# Fitting a nanobody to an acidic helix on a GNAT acetyltransferase

How do you grip a surface covered in negative charge? Carboxylates are comfortable in water, and a binder that buries them has to offer charges or hydrogen bonds in exchange. Our site, on a GNAT family N-acetyltransferase from the Terrabacteria group, poses this problem along a helix that mixes acids with hydrophobic side chains, and in a nearby loop.

The target sequence: MITLVQPHKDLEQEIFDYKAEMIEAGDTELSGCGSLDKYDDYDHWIRHIKTYSNKDTLPEGYVEGSQWVLVDTARNRVLGFVNIRHYLNDFLRNYGGHIGYSIRPSERRKGYAKLQLQLALHHLQSLGVQKALVTCDVANIGSYKTIEACGGVLEDIVYSKEHGHTKRYWITLKK

The starting nanobody, 113 residues long: EVQLVESGGGVVQPGGSLRLSCVASRITSKLYWMAWYRQTPGNQRDWLATIKYDGSTRYADSVKGRFTVSRDNAKNTVYLQMNSLRPEDTALYYCRDLVRDYWGQGTLVTVSS

Here is the predicted structure of the unmutated complex.
């Protein structure tokens, strides 16, 4: 069974194996990984994602969100990461979107990106979000094809020196 | 902050062997994936081998069968056994911590007659 779960203690090895595989493949941004790129201690990272998932502990100016991983329970394998933000601040409106995600390099091109995005959109719908903003780098062909396959309609492309060229897509969630 | 120190480089004749070590210090958790790379002047670093925490390994085709990566988790140390060395193996050899994305300073290997 392939499903979204929140990170727990038994996933430490798989999550750090995922991080290592991403870095080995040259993907150091770790999209959708809830700042995992900045952590080498699993308990510290877990504390971080829990802090950002609770409005009572969330730092001022930050957006409440939730951190998920796509797991194949038959293989006990983390296939992907998805970070869901419940509303948009200025940064998220331009660059981050409601959903940041990635797929494990060795598990790509097997339909998991589309499945993961569909599950994340369902979660956003359950939170009352009417339209999801999903963004990606213009060069990320796999990502924007996935977004389009899930009903993404291109708004525009924005540029900044820090983030480069970002495609911004809207997905309507009602019904 | 993590510190990676490579050692064991030196001068060796073609057909010879060397064993490199990479010792990690100042770590607050275990080493996960570790890798060896090499670099010749004017070129990017080339991946050679990766070893996961459980000891499983992967090798570049150019070194498969001649190089063996291993680890001693109790000593936070990764090794590269290099056999049947060739002049084209002459390079600066680096270890890399793939979770922390951190590189050692390198150890020089020279293969010449």
């Amino acid at each position: 069974m392939i499903t979204l779960v929140q990170p727990h203690k038994d996933l430490e090895q798989e999550i750090f194996d995922y991080k290592a595989e991403m870095i080995e493949a040259g993907d150091t941004e770790l999209s959708g990984c809830g700042s995992l790129d900045k952590y080498d201690d699993y308990d510290h990272w877990i504390r971080h994602i829990k802090t950002y998932s609770n409005k009572d502990t969330l730092p001022e100016g930050y957006v409440e969100g939730s951190q998920w991983v796509l797991v194949d329970t038959a293989r006990n394998r983390v296939l992907g990461f998805v970070n869901i933000r419940h509303y948009l601040n200025d940064f998220l409106r331009n660059y981050g979107g409601h959903i940041g995600y990635s797929i494990r390099p060795s598990e790509r091109r097997k339909g998991y990106a589309k499945l993961q995005l569909q599950l994340a959109l369902h979660h956003l719908q359950s939170l009352g979000v009417q339209k999801a903003l999903v963004t990606c780098d213009v060069a990320n062909i796999g990502s924007y094809k996935t977004i389009e396959a899930c009903g993404g309609v291109l708004e525009d492309i924005v540029y900044s020196k820090e983030h480069g060229h970002t495609k911004r897509y809207w997905i309507t969630l009602k019904k | 902050e993590v510190q990676l120190v490579e050692s064991g480089g030196g001068v060796v004749q073609p057909g010879g062997s060397l064993r490199l070590s990479c010792v990690a210090s100042r770590i607050t958790s275990k080493l996960y994936w570790m890798a060896w790379y090499r670099q010749t002047p004017g070129n990017q670093r080339d991946w050679l081998a990766t070893i996961k925490y459980d000891g499983s390994t992967r090798y570049a085709d150019s070194v498969k069968g001649r190089f063996t990566v291993s680890r001693d988790n109790a000593k936070n140390t990764v090794y590269l056994q290099m056999n049947s060395l060739r002049p084209e193996d002459t390079a600066l050899y680096y270890c890399r911590d793939l979770v922390r994305d951190y590189w050692g300073q390198g150890t020089l290997v020279t293969v010449s007659s």

Numbering runs sequentially along each chain and follows no antibody scheme. Every structure here, and every gain or loss in binding, is a computed prediction that no experiment has confirmed.

On the target, the helix presents the acids Glu12, Asp17, Glu21 and Glu24 among Gln13, Phe16, Lys19, Ala20 and Ile23, while the loop supplies Asp40. The nanobody meets them with all three of its binding loops, CDR1, CDR2 and CDR3. We compare each mutant with the incumbent, the best design so far, beginning with the starting sequence.

## T50M

We put methionine in place of Thr50 in CDR2, and the mutant comes out far behind in the prediction. The threonine lies against the target's Glu24 and hydrogen bonds to it, whereas the mutant cannot be placed reliably on the target. Methionine is longer and has no hydroxyl, so it plausibly crowds the carboxylate while taking away a partner.

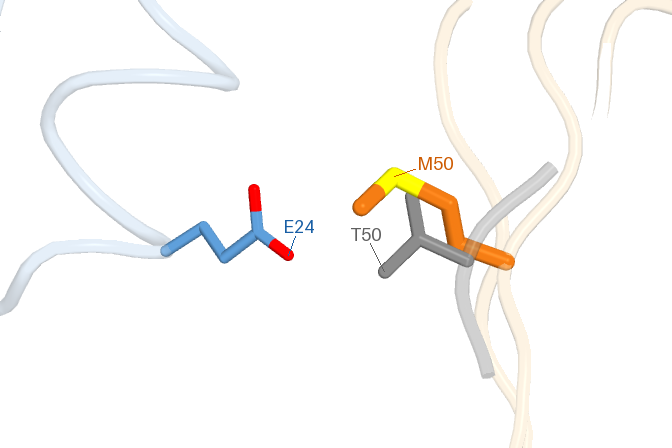
T50M beside the target's Glu24, with the old side chain in gray, the new one in orange and target residues in blue. The close-ups each come from a single predicted structure, whose polar contacts are dashed; the discussion ignores those that don't recur across predictions.

## T28R

With arginine replacing Thr28 in the binder's CDR1, the modelled interaction gets stronger. The threonine only grazes the target's Asp40 and Asp41, and the arginine makes no lasting contact, so direct contacts do not explain the gain. Longer-range attraction to an acidic surface is one possibility. We keep T28R, and this mutant becomes the incumbent.

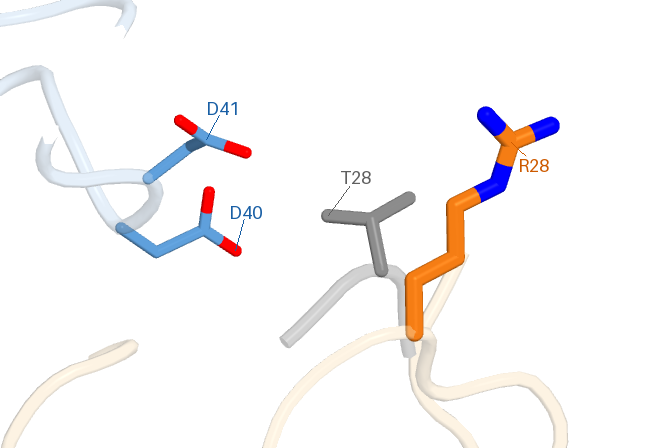
T28R near the target's Asp40 and Asp41.

## L98V

Shortening Leu98 in CDR3 to valine is predicted to make the nanobody bind much more weakly. Leucine rests on the target's Ala20 and Glu24; with valine, no dependable binding arrangement emerges. Both side chains are hydrophobic, but valine branches closer to the backbone and may fail to reach the helix.

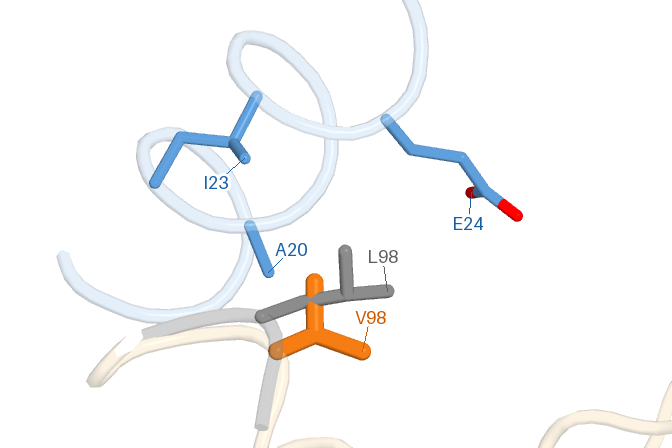
L98V with the target's Ala20, Ile23 and Glu24.

## T50Y

Back in CDR2, tyrosine at position 50 is far inferior by the score. Threonine's hydrogen bond to the target's Glu24 gives way to a complex too uncertain to interpret. Tyrosine does have a hydroxyl, but at the end of a large ring. Taken with methionine, this suggests that the position has room only for something compact.

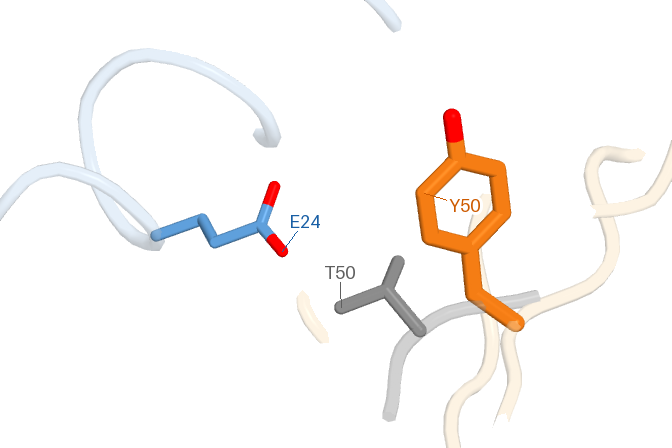
T50Y next to the target's Glu24.

## R58Y

When Arg58 of CDR2 becomes tyrosine, the modelled interaction gets much weaker. The arginine forms a salt bridge with the target's Glu24, and the mutant has no well-defined placement. Tyrosine can donate a hydrogen bond but cannot balance a charge, which is probably what this glutamate needs with the binder pressed so close around it.

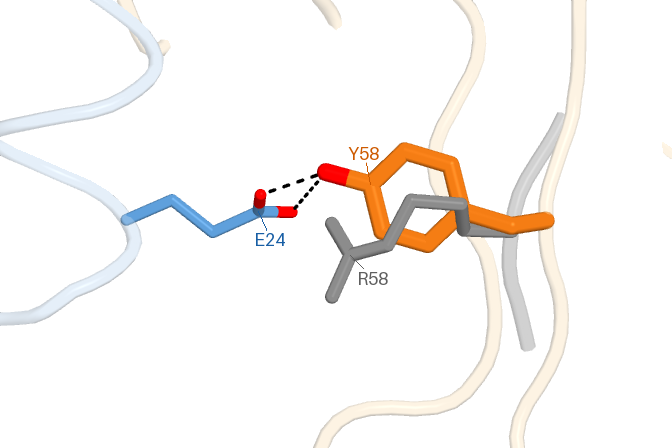
R58Y alongside the target's Glu24.

## L98F

Now we enlarge Leu98 to phenylalanine, and the mutant falls far behind in the prediction. Where leucine fits against the target's Ala20 and Glu24, the ring leaves the whole docking in doubt. With a smaller and a larger hydrophobe both faring badly, the likely requirement is leucine's particular shape.

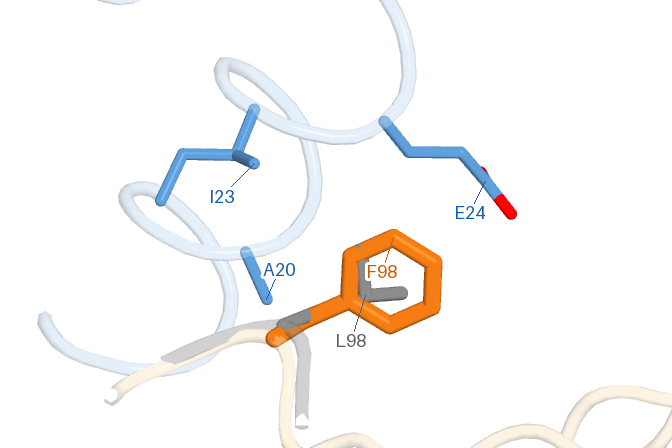
L98F facing the target's Ala20, Ile23 and Glu24.

## R96N

Asparagine in place of Arg96, at the base of CDR3, is predicted to bind far more weakly. The arginine merely brushes the target's Ile23, yet the mutant finds no convincing position on the target. So light a contact does not account for the loss. Arg96 may support the loop's shape or contribute useful positive charge.

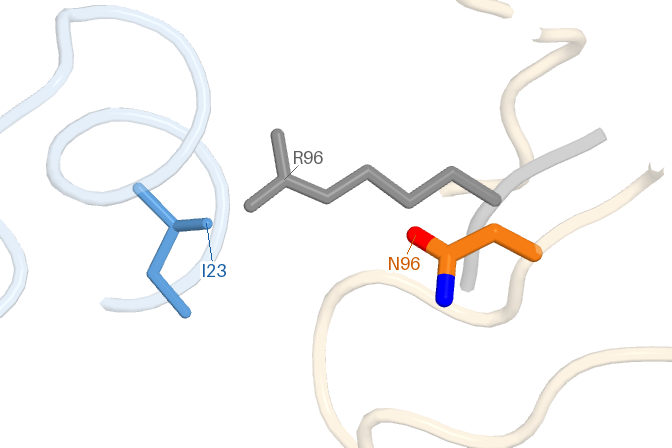
R96N near the target's Ile23.

## R100S

Further along CDR3, the swap of Arg100 for serine is inferior by the score. Arginine both lies against the target's Asp40 and forms a salt bridge with it. Serine still touches Asp40, and the binder's Val99 now does too, but the charge pair is gone. Contact alone seems an inadequate substitute.

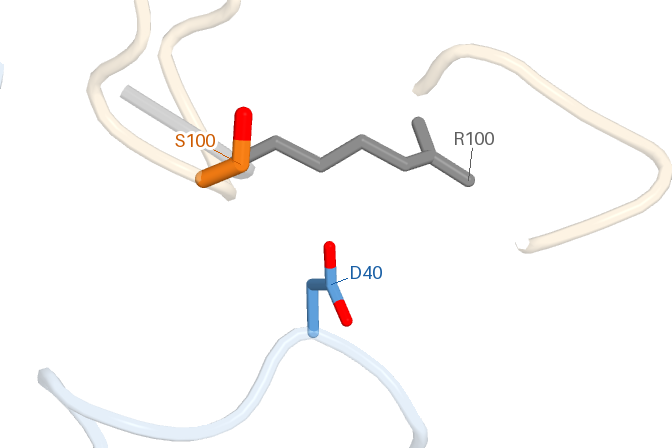
R100S beside the target's Asp40.

## D101S

Changing the neighboring Asp101 to serine leaves the prediction about level. Aspartate sits against the target's Ile23, which serine hardly reaches. Elsewhere, the binder's Trp47 gains contact with the target's Glu24, while Arg100 loses its salt bridge to Asp40. These changes may offset each other, or shedding a negative charge may compensate. The incumbent keeps Asp101.

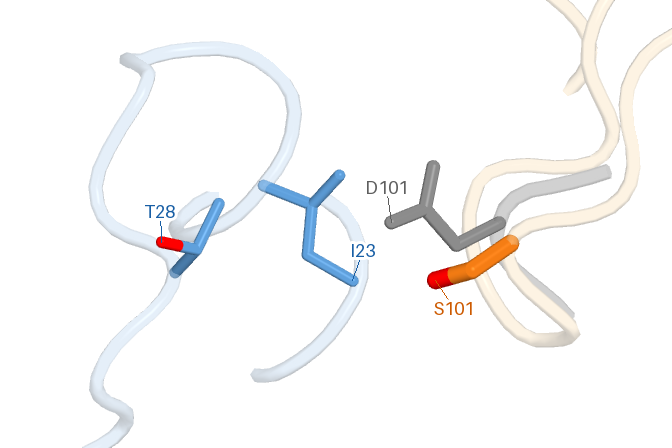
D101S with the target's Ile23 and Thr28.

## S29F

Phenylalanine at Ser29 in CDR1 makes the modelled interaction much weaker. In the starting design this serine hydrogen bonds to the backbone of the target's Asp40, although in the incumbent it only skims that residue. The mutant yields no trustworthy complex. Perhaps a large ring cannot fit here without displacing the loop.

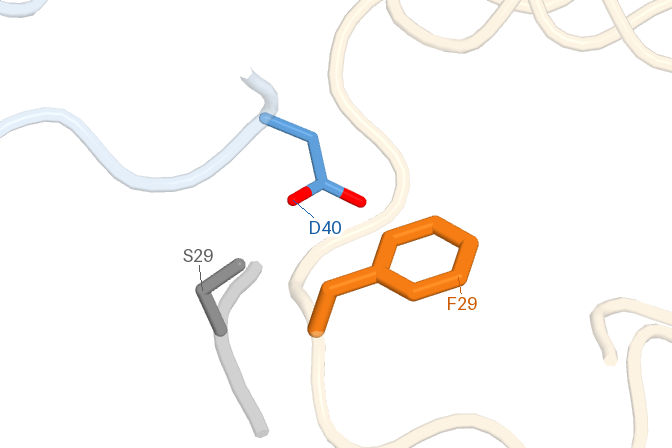
S29F near the target's Asp40.

## Y32R

Exchanging Tyr32 in CDR1 for arginine gives a mutant that is predicted to bind more tightly. Tyrosine hydrogen bonds to the target's Glu12 and leans on Gln13 and Phe16. Arginine makes a salt bridge with Glu12, hydrogen bonds to Gln13 and stays against Phe16, while the binder's Leu98 picks up contact with Ile23.

The chemistry appears well matched: arginine's hydrocarbon stem can cover an aromatic ring while its charged tip serves the polar neighbors. Y32R joins T28R in the incumbent.

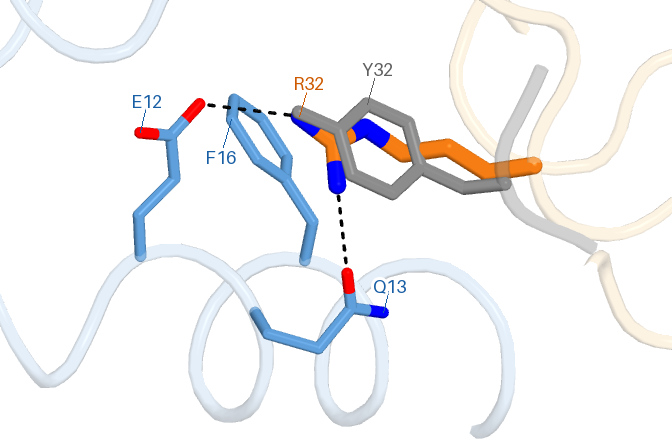
Y32R among the target's Glu12, Gln13 and Phe16.

## S29P

Proline at the binder's position 29 is far inferior by the score. Serine's faint touch on the target's Asp40 disappears, which seems too little to explain the drop. Proline restricts the backbone and phenylalanine adds bulk, so both results would fit a loop that relies on a small, adaptable residue here.

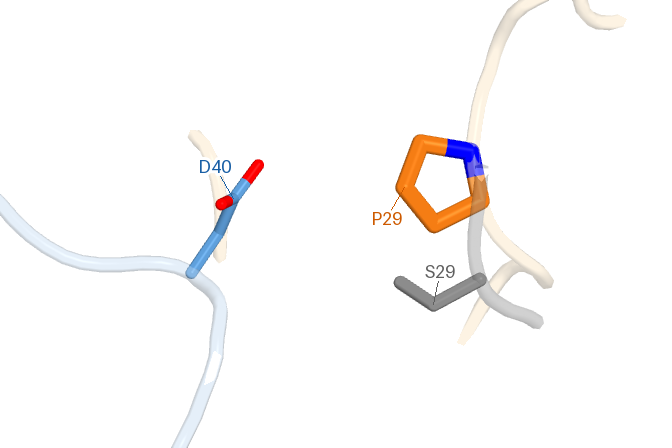
S29P close to the target's Asp40.

## R100Y

With tyrosine replacing Arg100, the nanobody comes out far behind in the prediction. The ring keeps contact with the target's Asp40 but cannot form the salt bridge, and the binder's Arg32 loses its hydrogen bond to Gln13. That distant change hints that the ring also disturbs how the nanobody sits.

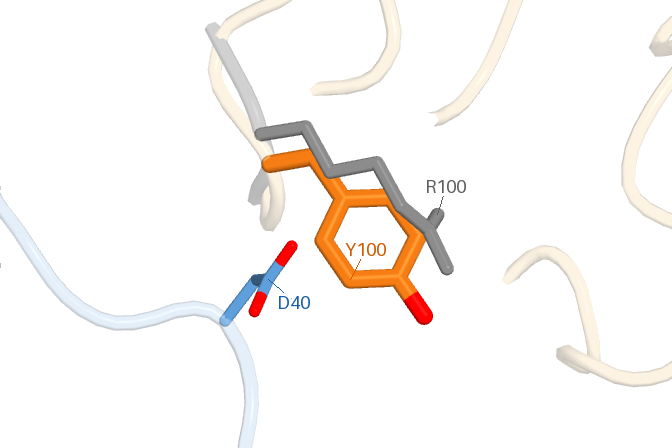
R100Y against the target's Asp40.

## Y53W

We turn Tyr53 in CDR2 into tryptophan, and the mutant comes out ahead in the prediction. Tyrosine has no consistent contact with the target, whereas tryptophan settles against the target's Gln13. The larger ring system presumably spans a gap, adding contact where there was little to lose. The incumbent now carries T28R, Y32R and Y53W.

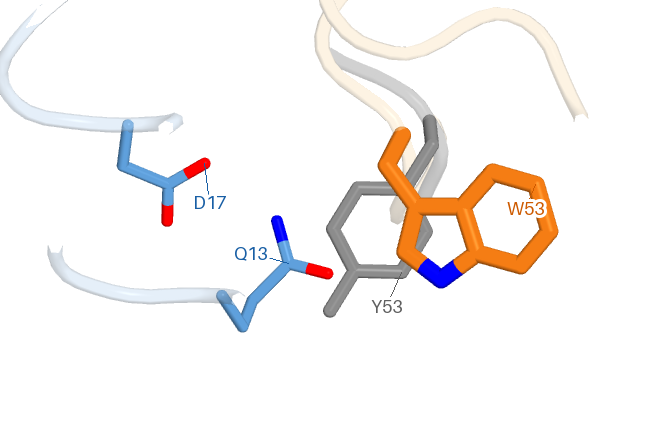
Y53W with the target's Gln13 and Asp17.

## R100L

Leucine in place of Arg100 is predicted to bind more weakly. It touches the target's Asp40 without a salt bridge, and the binder's Val99 loses the contact with Asp40 that it has in this incumbent. Small polar, aromatic and aliphatic replacements all trail arginine, which points to its positive charge as the missing ingredient.

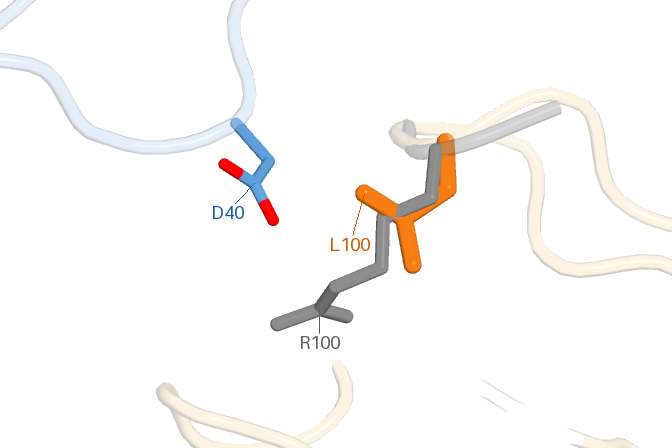
R100L next to the target's Asp40.

## W33N

Replace Trp33 in CDR1 with asparagine, and the modelled interaction gets far weaker. Tryptophan hydrogen bonds to the target's Asp17 and spreads over Asp17, Ala20 and Glu21. Without it, the nanobody's placement becomes unreliable. Asparagine can donate a hydrogen bond too, but probably lacks the reach and broad face needed to cover the helix.

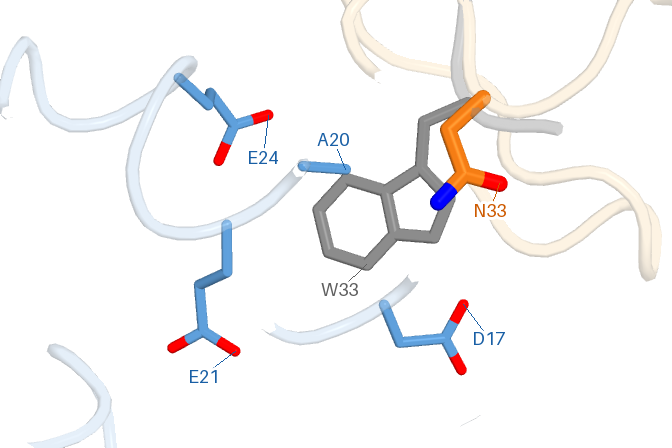
W33N, with the mutant laid onto the earlier design's pose, beside the target's Asp17, Ala20, Glu21 and Glu24.

## R32V

Valine at the binder's position 32 is inferior by the score. Arginine's salt bridge to the target's Glu12, hydrogen bond to Gln13 and contact with Phe16 all vanish, and valine holds no contact of its own. The binder's Leu31 now meets Glu12 and Gln13, and Trp47 meets Glu24, while Val99 loses Asp40. Apparently these new contacts cannot replace a long side chain with a polar tip, so Arg32 stays.

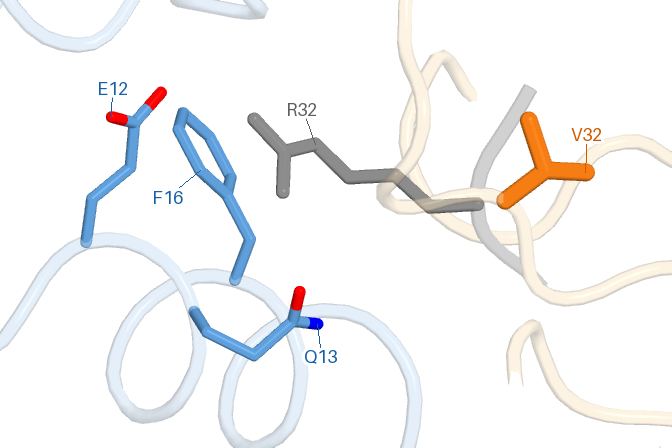
R32V with the target's Glu12, Gln13 and Phe16.

## What this target wants from a binder

The best design overall carries T28R, Y32R and Y53W. It is far superior to the starting nanobody by the score, and its interface is predicted with confidence.

Its sequence: EVQLVESGGGVVQPGGSLRLSCVASRIRSKLRWMAWYRQTPGNQRDWLATIKWDGSTRYADSVKGRFTVSRDNAKNTVYLQMNSLRPEDTALYYCRDLVRDYWGQGTLVTVSS

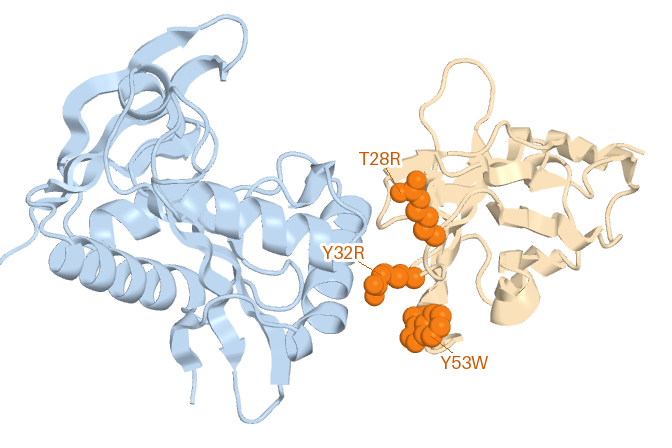
The whole final complex, with the target in pale blue, the binder in pale orange and the side chains that differ from the start as orange spheres.

The predictions favor positive charge placed against the target's acids: the binder's Arg32 at Glu12, Arg58 at Glu24 and Arg100 at Asp40, with the compact hydroxyl of Thr50 also serving Glu24. They favor the binder's Arg28 and Arg96 as well, for reasons the contacts leave open.

Between the charges, they favor a close fit. The binder's Trp33 covers the middle of the helix and hydrogen bonds to Asp17, Trp53 reaches Gln13, and Leu98 fits across Ala20, Ile23 and Glu24. Val99, never varied, touches the target's Phe16 and Asp40 and makes a backbone hydrogen bond to Lys19. The binder's position 101 accepts either aspartate or serine.

What they disfavor is trading a salt-bridging arginine for a neutral residue, adding bulk at position 50, resizing Leu98, shrinking Trp33, or putting a large ring or a proline at position 29. For this acidic site, the computed preference is to give the carboxylates charged or hydrogen-bonding partners and to fill the space between them with side chains of the right size.